# Mutating an antibody Fv against a KSB1 nucleotidyltransferase domain protein

The target is a nucleotidyltransferase domain-containing protein from a candidate division KSB1 bacterium.

Target sequence: MIVNTIVKHAKAARIILFGSRARQDAHPRSDYDVAIDDPQLTPALLAKLRAELEALPTLLNIDLVWINHAAPVLRHRILSEGKTLYE

Starting Fv, numbered sequentially along each chain: VH: QVQLVQSGAEVKKPGASVKVSCKASGYTFTDYIMHWVRQAPGQGLEWMGWIDPFYDYTNYAQKFQGRVTMTRDTSISTAYMELSRLRSDDTAVYYCARIISDDTGDGAIALAYWGQGTLVTVSS VL: DIQMTQSPSSLSASVGDRVTITCRASQSIDKYLNWYQQKPGKAPKLLIYAASNLQSGVPSRFSGSGSGTDFTLTISSLQPEDFATYYCQQYSNYPFTFGQGTKVEIK

Structure prediction before any mutation:
């Protein structure tokens, strides 16, 4: 569902799950934290992907991060705890 | 304190190449994307591209694709921009610039720290 | 490419005046816009990012507003040190284009 939505618009190099669901300490209603590793992504396409993920038939929030432009603290967290969903 | 120190001014002939260096200090060099921006005399600013020094990824403005190469040497915290097949309209001040510190997932792409600039003059 | 058009190209104003500079994008850029100040012989200085966020160390007389295609930089009370050229820059899509600049001169 998440991966298919992203891949439809972007030939992402890698899609990474991070945060509590990647650490396996998530509550059933915790957010999905997802990163895209794609150096050709744009802020406009990122915004479009976020809008389409928000429209998915789920009550859960899906937080999407572009790792290639993420702030250092966030990038380091994604790299240290992340689980690859797609490559 | 974040500091970007660039190499000195260069004079080149048409057809030559130039390589400008940008030495970073005051932060972890691989943590931040470095942009390159130029400004022709009396003109506005023109974005050339960026390099992510952690992944060694680059993104170049289409105008410079095929002529520009951005590289880095992480052992000396230095970024490089090389422009080949120089023409007289490549005469400009070339800047390196680092993005803002931002802990949000949206990653602001704002150029908070700038080198002093490197004048490259291309003349026959 | 997204064209960024600034207005006016230049202006003269007195110390204490309210100065407004506009920037128009050729297509929507949401809030993905920065403002820079550049003085002669110096590198640009970041003033505003994401349309309205004041960069650390920038005086509060500077403010930014707008979204979509129309953006404004305001200097509420112009000071002598504010004579400079001001540039907007979009970062919504590659290439990250700048406006042509607005030169502010103090009378």
């Amino acid at each position: 569902m998440i991966v298919n939505t992203i891949v439809k618009h972007a030939k992402a190099a890698r899609i990474i799950l991070f945060g509590s669901r990647a650490r396996q300490d998530a509550h059933p209603r915790s957010d999905y934290d997802v990163a895209i590793d794609d150096p050709q992504l744009t802020p406009a396409l990122l915004a479009k992907l976020r809008a389409e993920l928000e429209a998915l038939p789920t009550l859960l929030n899906i937080d999407l991060v572009w790792i290639n432009h993420a702030a250092p603290v966030l990038r380091h967290r994604i790299l240290s705890e992340g689980k690859t969903l797609y490559e | 304190q974040v500091q970007l120190v660039q190499s000195g001014a260069e004079v080149k002939k048409p057809g030559a190449s130039v390589k400008v260096s940008c030495k970073a200090s005051g932060y972890t060099f691989t943590d931040y994307i470095m942009h390159w921006v130029r400004q022709a005399p009396g003109q506005g600013l023109e974005w050339m591209g960026w390099i992510d020094p952690f992944y060694d990824y680059t993104n170049y403005a289409q105008k410079f694709q095929g002529r520009v190469t951005m590289t880095r040497d992480t052992s000396i915290s230095t970024a490089y921009m090389e422009l080949s097949r120089l023409r007289s309209d490549d005469t400009a001040v070339y800047y390196c610039a680092r993005i803002i510190s931002d802990d949000t997932g949206d990653g602001a792409i704002a150029l908070a720290y700038w080198g002093q600039g490197t004048l490259v003059t291309v003349s026959s | 490419d997204i064209q960024m058009t600034q207005s006016p190209s230049s202006l003269s104003a007195s110390v204490g005046d309210r100065v407004t500079i506009t920037c128009r994008a050729s297509q929507s850029i949401d809030k993905y816009l920065n403002w820079y100040q550049q003085k002669p012989g110096k590198a640009p200085k970041l003033l505003i990012y994401a349309a309205s966020n004041l960069q650390s160390g920038v005086p509060s007389r500077f403010s930014g507003s707008g979204s979509g295609t129309d953006f404004t930089l305001t200097i509420s009370s112009l000071q002598p040190e504010d004579f400079a050229t001001y540039y907007c820059q979009q970062y919504s899509n590659y290439p990250f284009t700048f406006g042509q600049g607005t030169k502010v001169e103090i009378k």

All structures and effects on binding described here are computed, not measured.

## 1. Heavy Y32N

Benchmarked against the starting Fv, our first working design, heavy Y32N ranks lower for predicted binding. Heavy Tyr32, in CDR-H1, rests against the target's Pro72, and with asparagine there the complex cannot be placed reliably. Aromatic rings stack well on proline, so a small amide probably gives up useful surface.

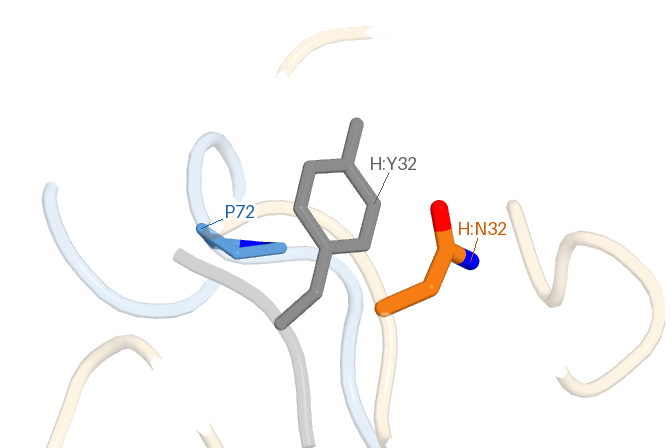
Heavy Y32N beside target Pro72, with the old side chain gray, the new one orange and the target blue. Dashes in these pictures mark polar contacts in a single prediction; some don't hold up in repeat predictions, and the text doesn't count them.

## 2. Heavy Y32T

With heavy Y32T, the modeled binder appears to hold the target less tightly. Again the docking is uncertain. Threonine keeps a hydroxyl but is likely too short to replace the ring on target Pro72.

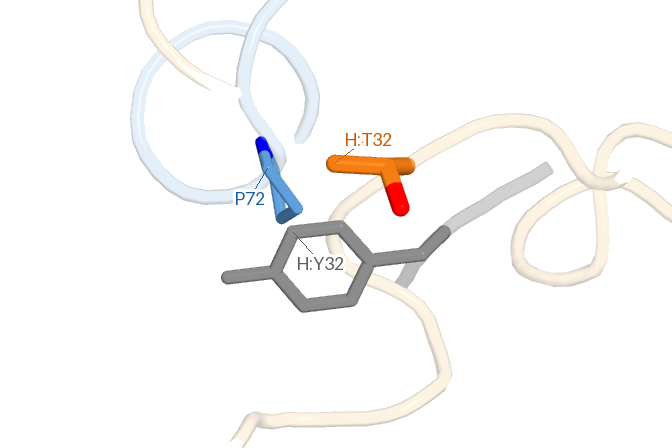
Heavy Y32T near target Pro72.

## 3. Heavy Y32V

Heavy Y32V is predicted to reduce affinity, and it yields no dependable pose. Valine is nonpolar, so hydrophobicity alone seems insufficient against target Pro72. All three replacements lack tyrosine's reach and flat face, and Tyr32 stays.

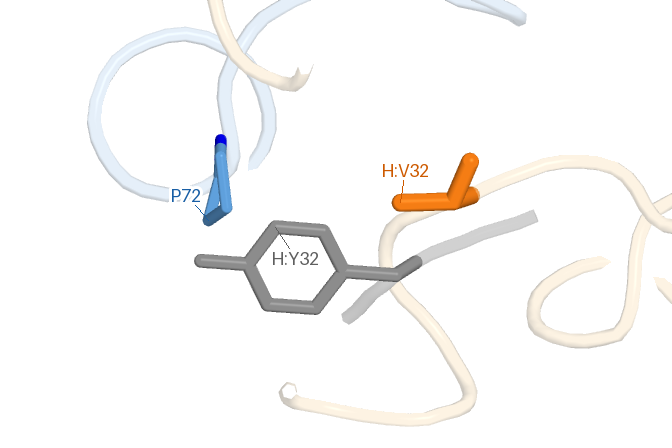
Heavy Y32V near target Pro72.

## 4. Heavy D102K

Given heavy D102K, the model expects diminished binding. Heavy Asp102, in CDR-H3, only grazes the target's Ala71, yet reversing its charge leaves the binding geometry in doubt. So slight a contact does not explain the loss, and the mutation is dropped.

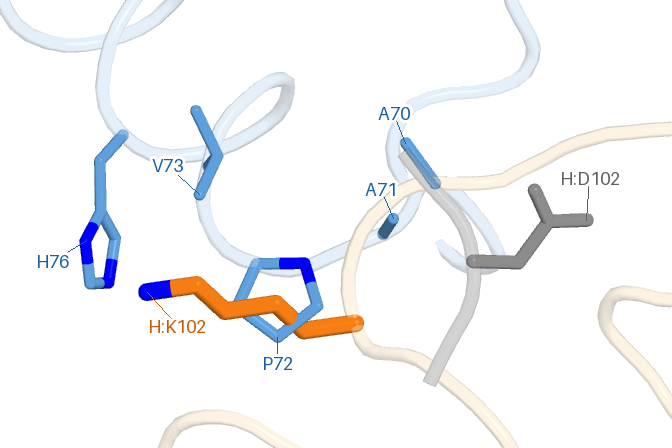
Heavy D102K overlaid on the earlier pose, with target Ala70, Ala71, Pro72, Val73 and His76.

## 5. Heavy Y57E

The modeled complex suggests that heavy Y57E greatly tightens binding. In CDR-H2, heavy Tyr57 lies against the target's Pro39. Glutamate preserves that contact and adds a hydrogen bond to target Asn68, although it sits near the like charge of target Asp37.

Elsewhere, heavy Ile99 now meets target His69 and light Tyr94 meets target Leu41, while heavy Asp106 loses its salt bridge to target Arg50. The new contacts apparently outweigh both electrostatic costs. This variant becomes the working design.

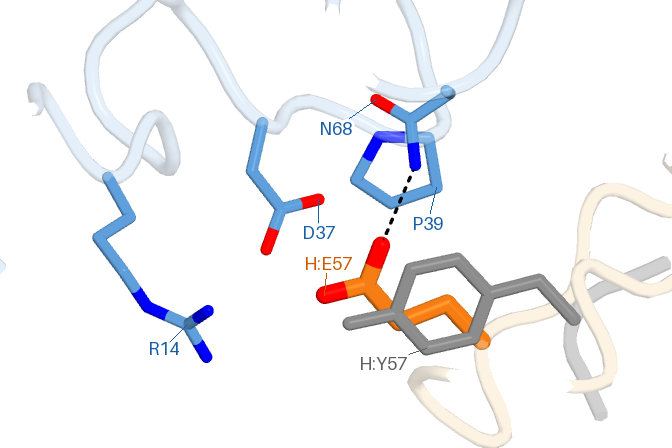
Heavy Y57E among target Arg14, Asp37, Pro39 and Asn68.

## 6. Heavy S101A, D103K and I109R

Against the working design, heavy S101A, D103K and I109R together rank far lower for predicted binding. No trustworthy pose emerges for this CDR-H3 variant. Heavy Ser101 and Asp103 only skim the target around Ala71, whereas heavy Ile109 nestles against target Pro43, Trp66 and His69. Forcing a charge among those rings is a plausible culprit, but the mutations are not tested separately. None is kept.

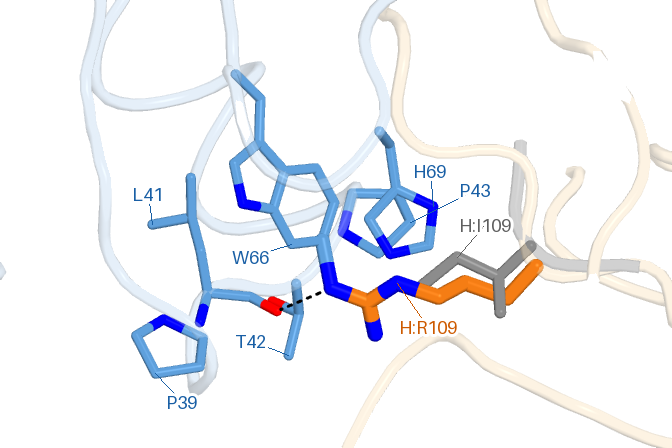
Heavy I109R with target Pro39, Leu41, Thr42, Pro43, Trp66 and His69.

## 7. Heavy E57K and light Y32W

With heavy E57K and light Y32W, the binder is predicted to bind less tightly. Heavy Lys57 turns the repulsion with target Asp37 into a salt bridge and still touches Pro39, but forfeits the hydrogen bond to Asn68. In CDR-L1, light Trp32 stays on target Pro43 while losing tyrosine's bond to that residue's backbone and its contact with Ala44.

Either loss could matter, and an attractive new charge pair does not rescue the combination. The working design is unchanged.

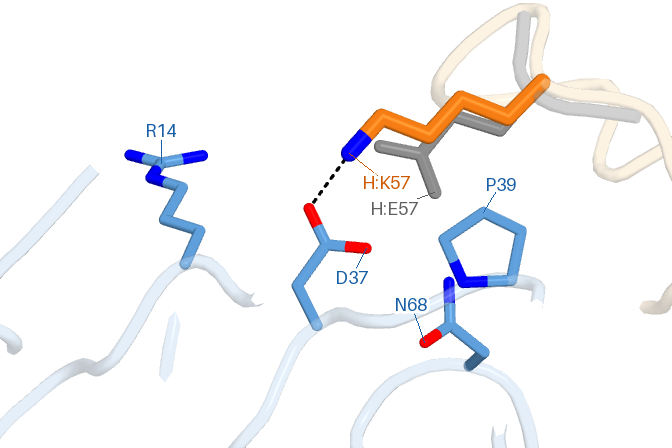
Heavy E57K among target Arg14, Asp37, Pro39 and Asn68.

## 8. Heavy F54E

Heavy F54E is computed to be an affinity-reducing change. Heavy Phe54, in CDR-H2, covers the target's Leu79. Glutamate touches both Leu79 and Arg75 without forming a salt bridge, and the backbone of heavy Thr30 gains a hydrogen bond to target Arg75. These additions probably cannot repay the cost of putting a carboxylate against leucine, so phenylalanine remains.

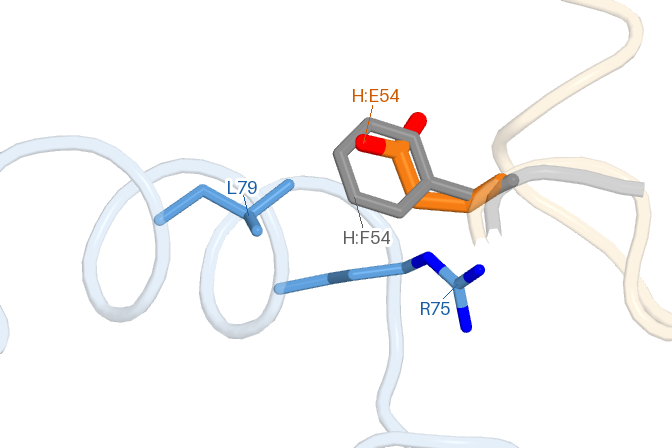
Heavy F54E beside target Arg75 and Leu79.

## 9. Heavy I33F and G105P

Given heavy I33F and G105P, the model expects sharply diminished binding. The pose becomes unreliable, and both mutations are discarded. Heavy Ile33, in CDR-H1, fits against target Asn68 and His69, where phenylalanine may be too bulky. Heavy Gly105, in CDR-H3, bonds through its backbone to target Arg50, an arrangement that rigid proline could distort. Their effects cannot be separated.

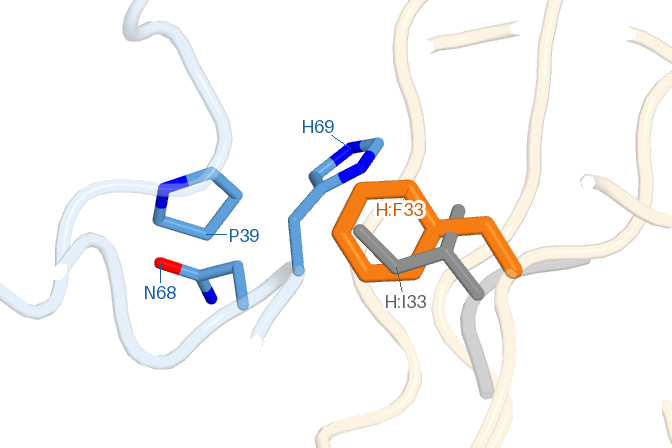
Heavy I33F with target Pro39, Asn68 and His69.

## 10. Heavy N59K and light Y91V

The modeling suggests that heavy N59K with light Y91V greatly loosens binding. Heavy Asn59, in CDR-H2, hydrogen-bonds to target Gln40 and the backbone of Pro39, while light Tyr91, in CDR-L3, leans on target Pro43. The variant has no convincing docked arrangement. Lysine may overshoot those polar partners and valine may fall short of the proline, so either could be responsible. Neither is kept.

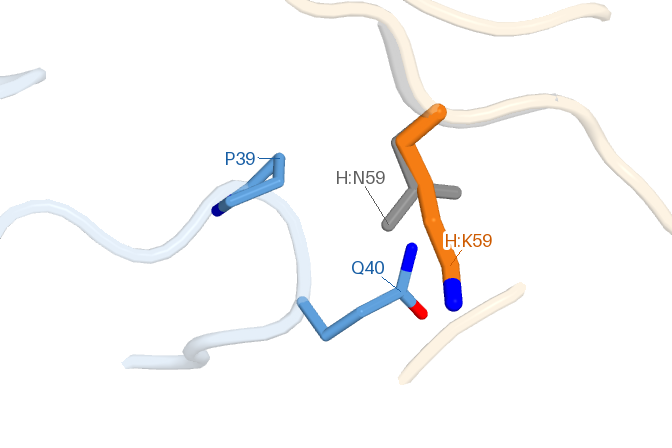
Heavy N59K overlaid on the earlier pose, with target Pro39 and Gln40.

## 11. Heavy I99E, light Y32R and light N93D

Benchmarked against the working design, the variant with heavy I99E, light Y32R and light N93D ranks higher for predicted binding. Heavy Glu99, in CDR-H3, retains isoleucine's contact with target His69 and adds a hydrogen bond to it. Light Arg32 lies along target Pro43 and Ala44, though without tyrosine's bond to the Pro43 backbone. Light Asp93, in CDR-L3, merely brushes target Thr42, as asparagine does.

Light Ser92 loses a backbone hydrogen bond to target Thr42, and light Tyr94 leaves target Gln40. Pairing a carboxylate with histidine is an appealing explanation for the net gain, but no variant isolates it. All three mutations enter the working design.

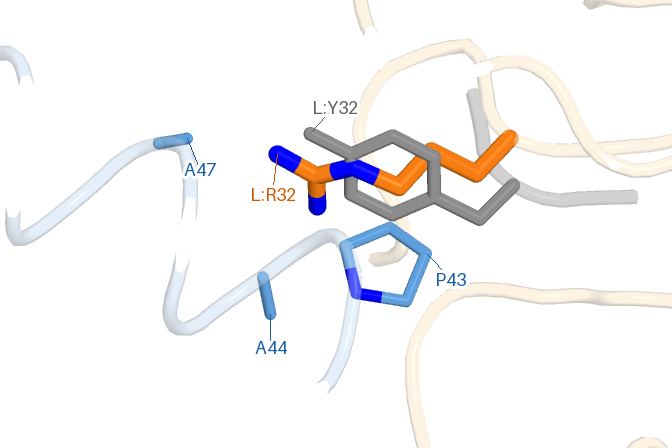
Light Y32R beside target Pro43, Ala44 and Ala47.

## 12. Heavy N59I, heavy D102Y and light D93N

With heavy N59I, heavy D102Y and light D93N, the modeled binder appears to bind far less tightly. Heavy Tyr102 reaches target Asn68, His69 and Ala70, where aspartate only grazes His69. However, heavy Ile59 cannot make asparagine's bond to the target's Pro39 backbone, and neither it nor light Asn93 keeps a stable contact.

The pose also moves, separating heavy Asp31, Glu99 and Gly105 from target His76, His69 and Arg50, respectively. New local packing seems poor compensation for that disruption, and the set is dropped.

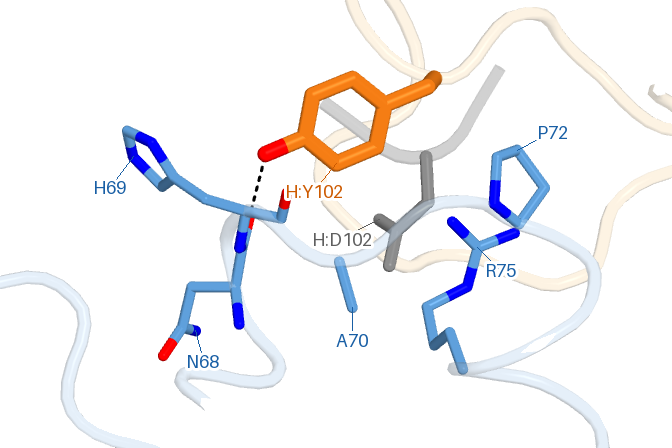
Heavy D102Y, with the old binder overlaid on the new pose, near target Asn68, His69, Ala70, Pro72 and Arg75.

## 13. Heavy Y55W and D106S

Heavy Y55W with D106S is predicted to enhance affinity. In CDR-H2, heavy Tyr55 contacts target Asp37 and Ile67, and the broader tryptophan ring extends that coverage to Arg14 and Leu79. Heavy position 106, in CDR-H3, makes only glancing contact with target Leu46 and Arg50 as either aspartate or serine. The extra packing is the likelier cause, though it is not tested alone. Both mutations join the working design.

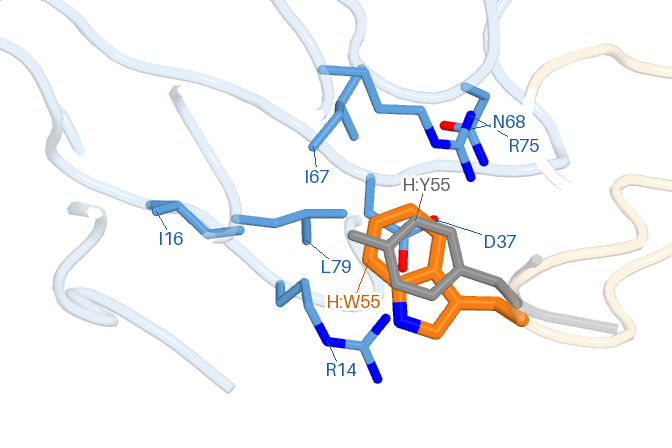
Heavy Y55W among target Arg14, Ile16, Asp37, Ile67, Asn68, Arg75 and Leu79.

## 14. Heavy G107P

Given heavy G107P, the model expects essentially unaltered binding. Heavy Gly107, in CDR-H3, hardly reaches target Pro43 and Leu46, while proline settles against target His69. The loop seems to tolerate the ring, but the new contact brings no clear benefit, so glycine stays.

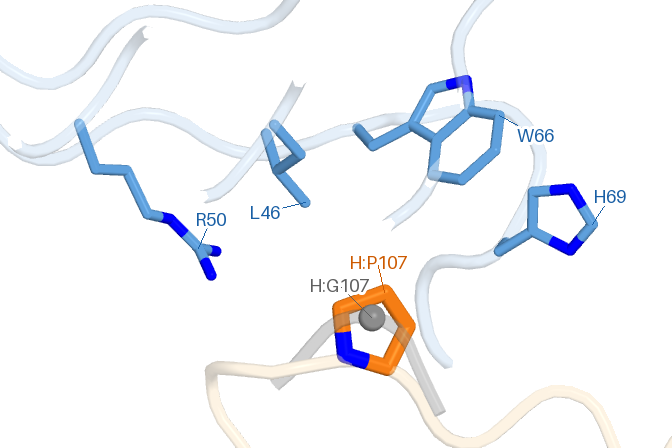
Heavy G107P with target Leu46, Arg50, Trp66 and His69.

## 15. Heavy Y32F and F54E

The modeled complex suggests that heavy Y32F with F54E greatly loosens binding. Heavy position 32 loses its hold on target Pro72, position 54 disengages from target Arg75 and Leu79, and heavy Trp55 slips off target Asp37. F54E is unfavorable alone in variant 8 and probably contributes here. Whether the Tyr32 hydroxyl matters remains open, and neither mutation is kept.

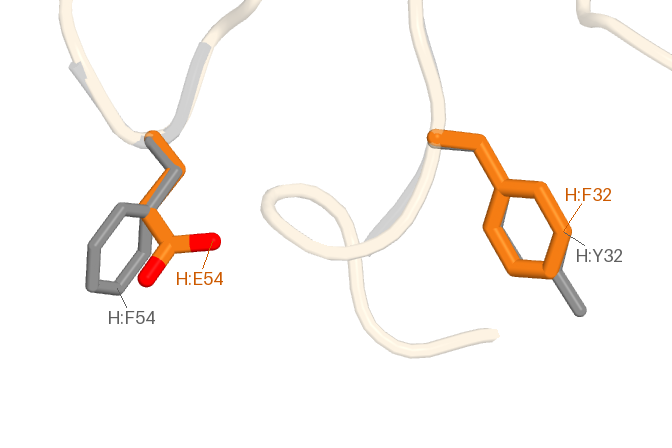
Heavy F54E and Y32F, with the old binder overlaid on the new pose and no target residue near enough to draw.

## The final design and what the target wants

Variant 13 is the best overall, with far better predicted binding than the starting Fv. It carries heavy Y55W, Y57E, I99E and D106S, plus light Y32R and N93D.

Final sequence: VH: QVQLVQSGAEVKKPGASVKVSCKASGYTFTDYIMHWVRQAPGQGLEWMGWIDPFWDETNYAQKFQGRVTMTRDTSISTAYMELSRLRSDDTAVYYCAREISDDTGSGAIALAYWGQGTLVTVSS VL: DIQMTQSPSSLSASVGDRVTITCRASQSIDKRLNWYQQKPGKAPKLLIYAASNLQSGVPSRFSGSGSGTDFTLTISSLQPEDFATYYCQQYSDYPFTFGQGTKVEIK

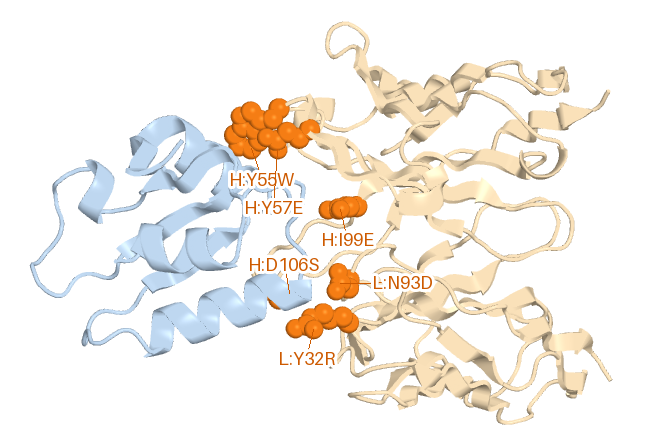
The final complex, with the target pale blue, the binder pale orange and the changed side chains as orange spheres.

The predictions favor aromatic side chains at three heavy positions: Tyr32 on target Pro72, Phe54 on target Arg75 and Leu79, and Trp55 across target Arg14, Asp37, Ile67 and Leu79. They also favor carboxylates with specific partners. The best-supported gain is heavy Glu57, which bonds to target Asn68 and, in the final model, forms a salt bridge with Arg14. Heavy Asp52 pairs with target Arg75, and heavy Glu99 with target His69.

Around these, the models support keeping nonpolar heavy Ile33 and Ile109 beside target His69, along with hydrogen bonds from heavy Asp31, Asn59 and the Gly105 backbone to target His76, Pro39 and Arg50, respectively. Light Arg32, Tyr91, Ser92 and Tyr94 supply packing and hydrogen bonds along the target from Leu41 to Ala44.

The predictions argue against small residues at heavy 32, glutamate at heavy 54 and lysine at heavy 102. Replacing heavy Asn59 or putting a charge at heavy 109 also looks risky, though that evidence comes only from combined mutations. Throughout, a new contact counts for little when it costs established ones.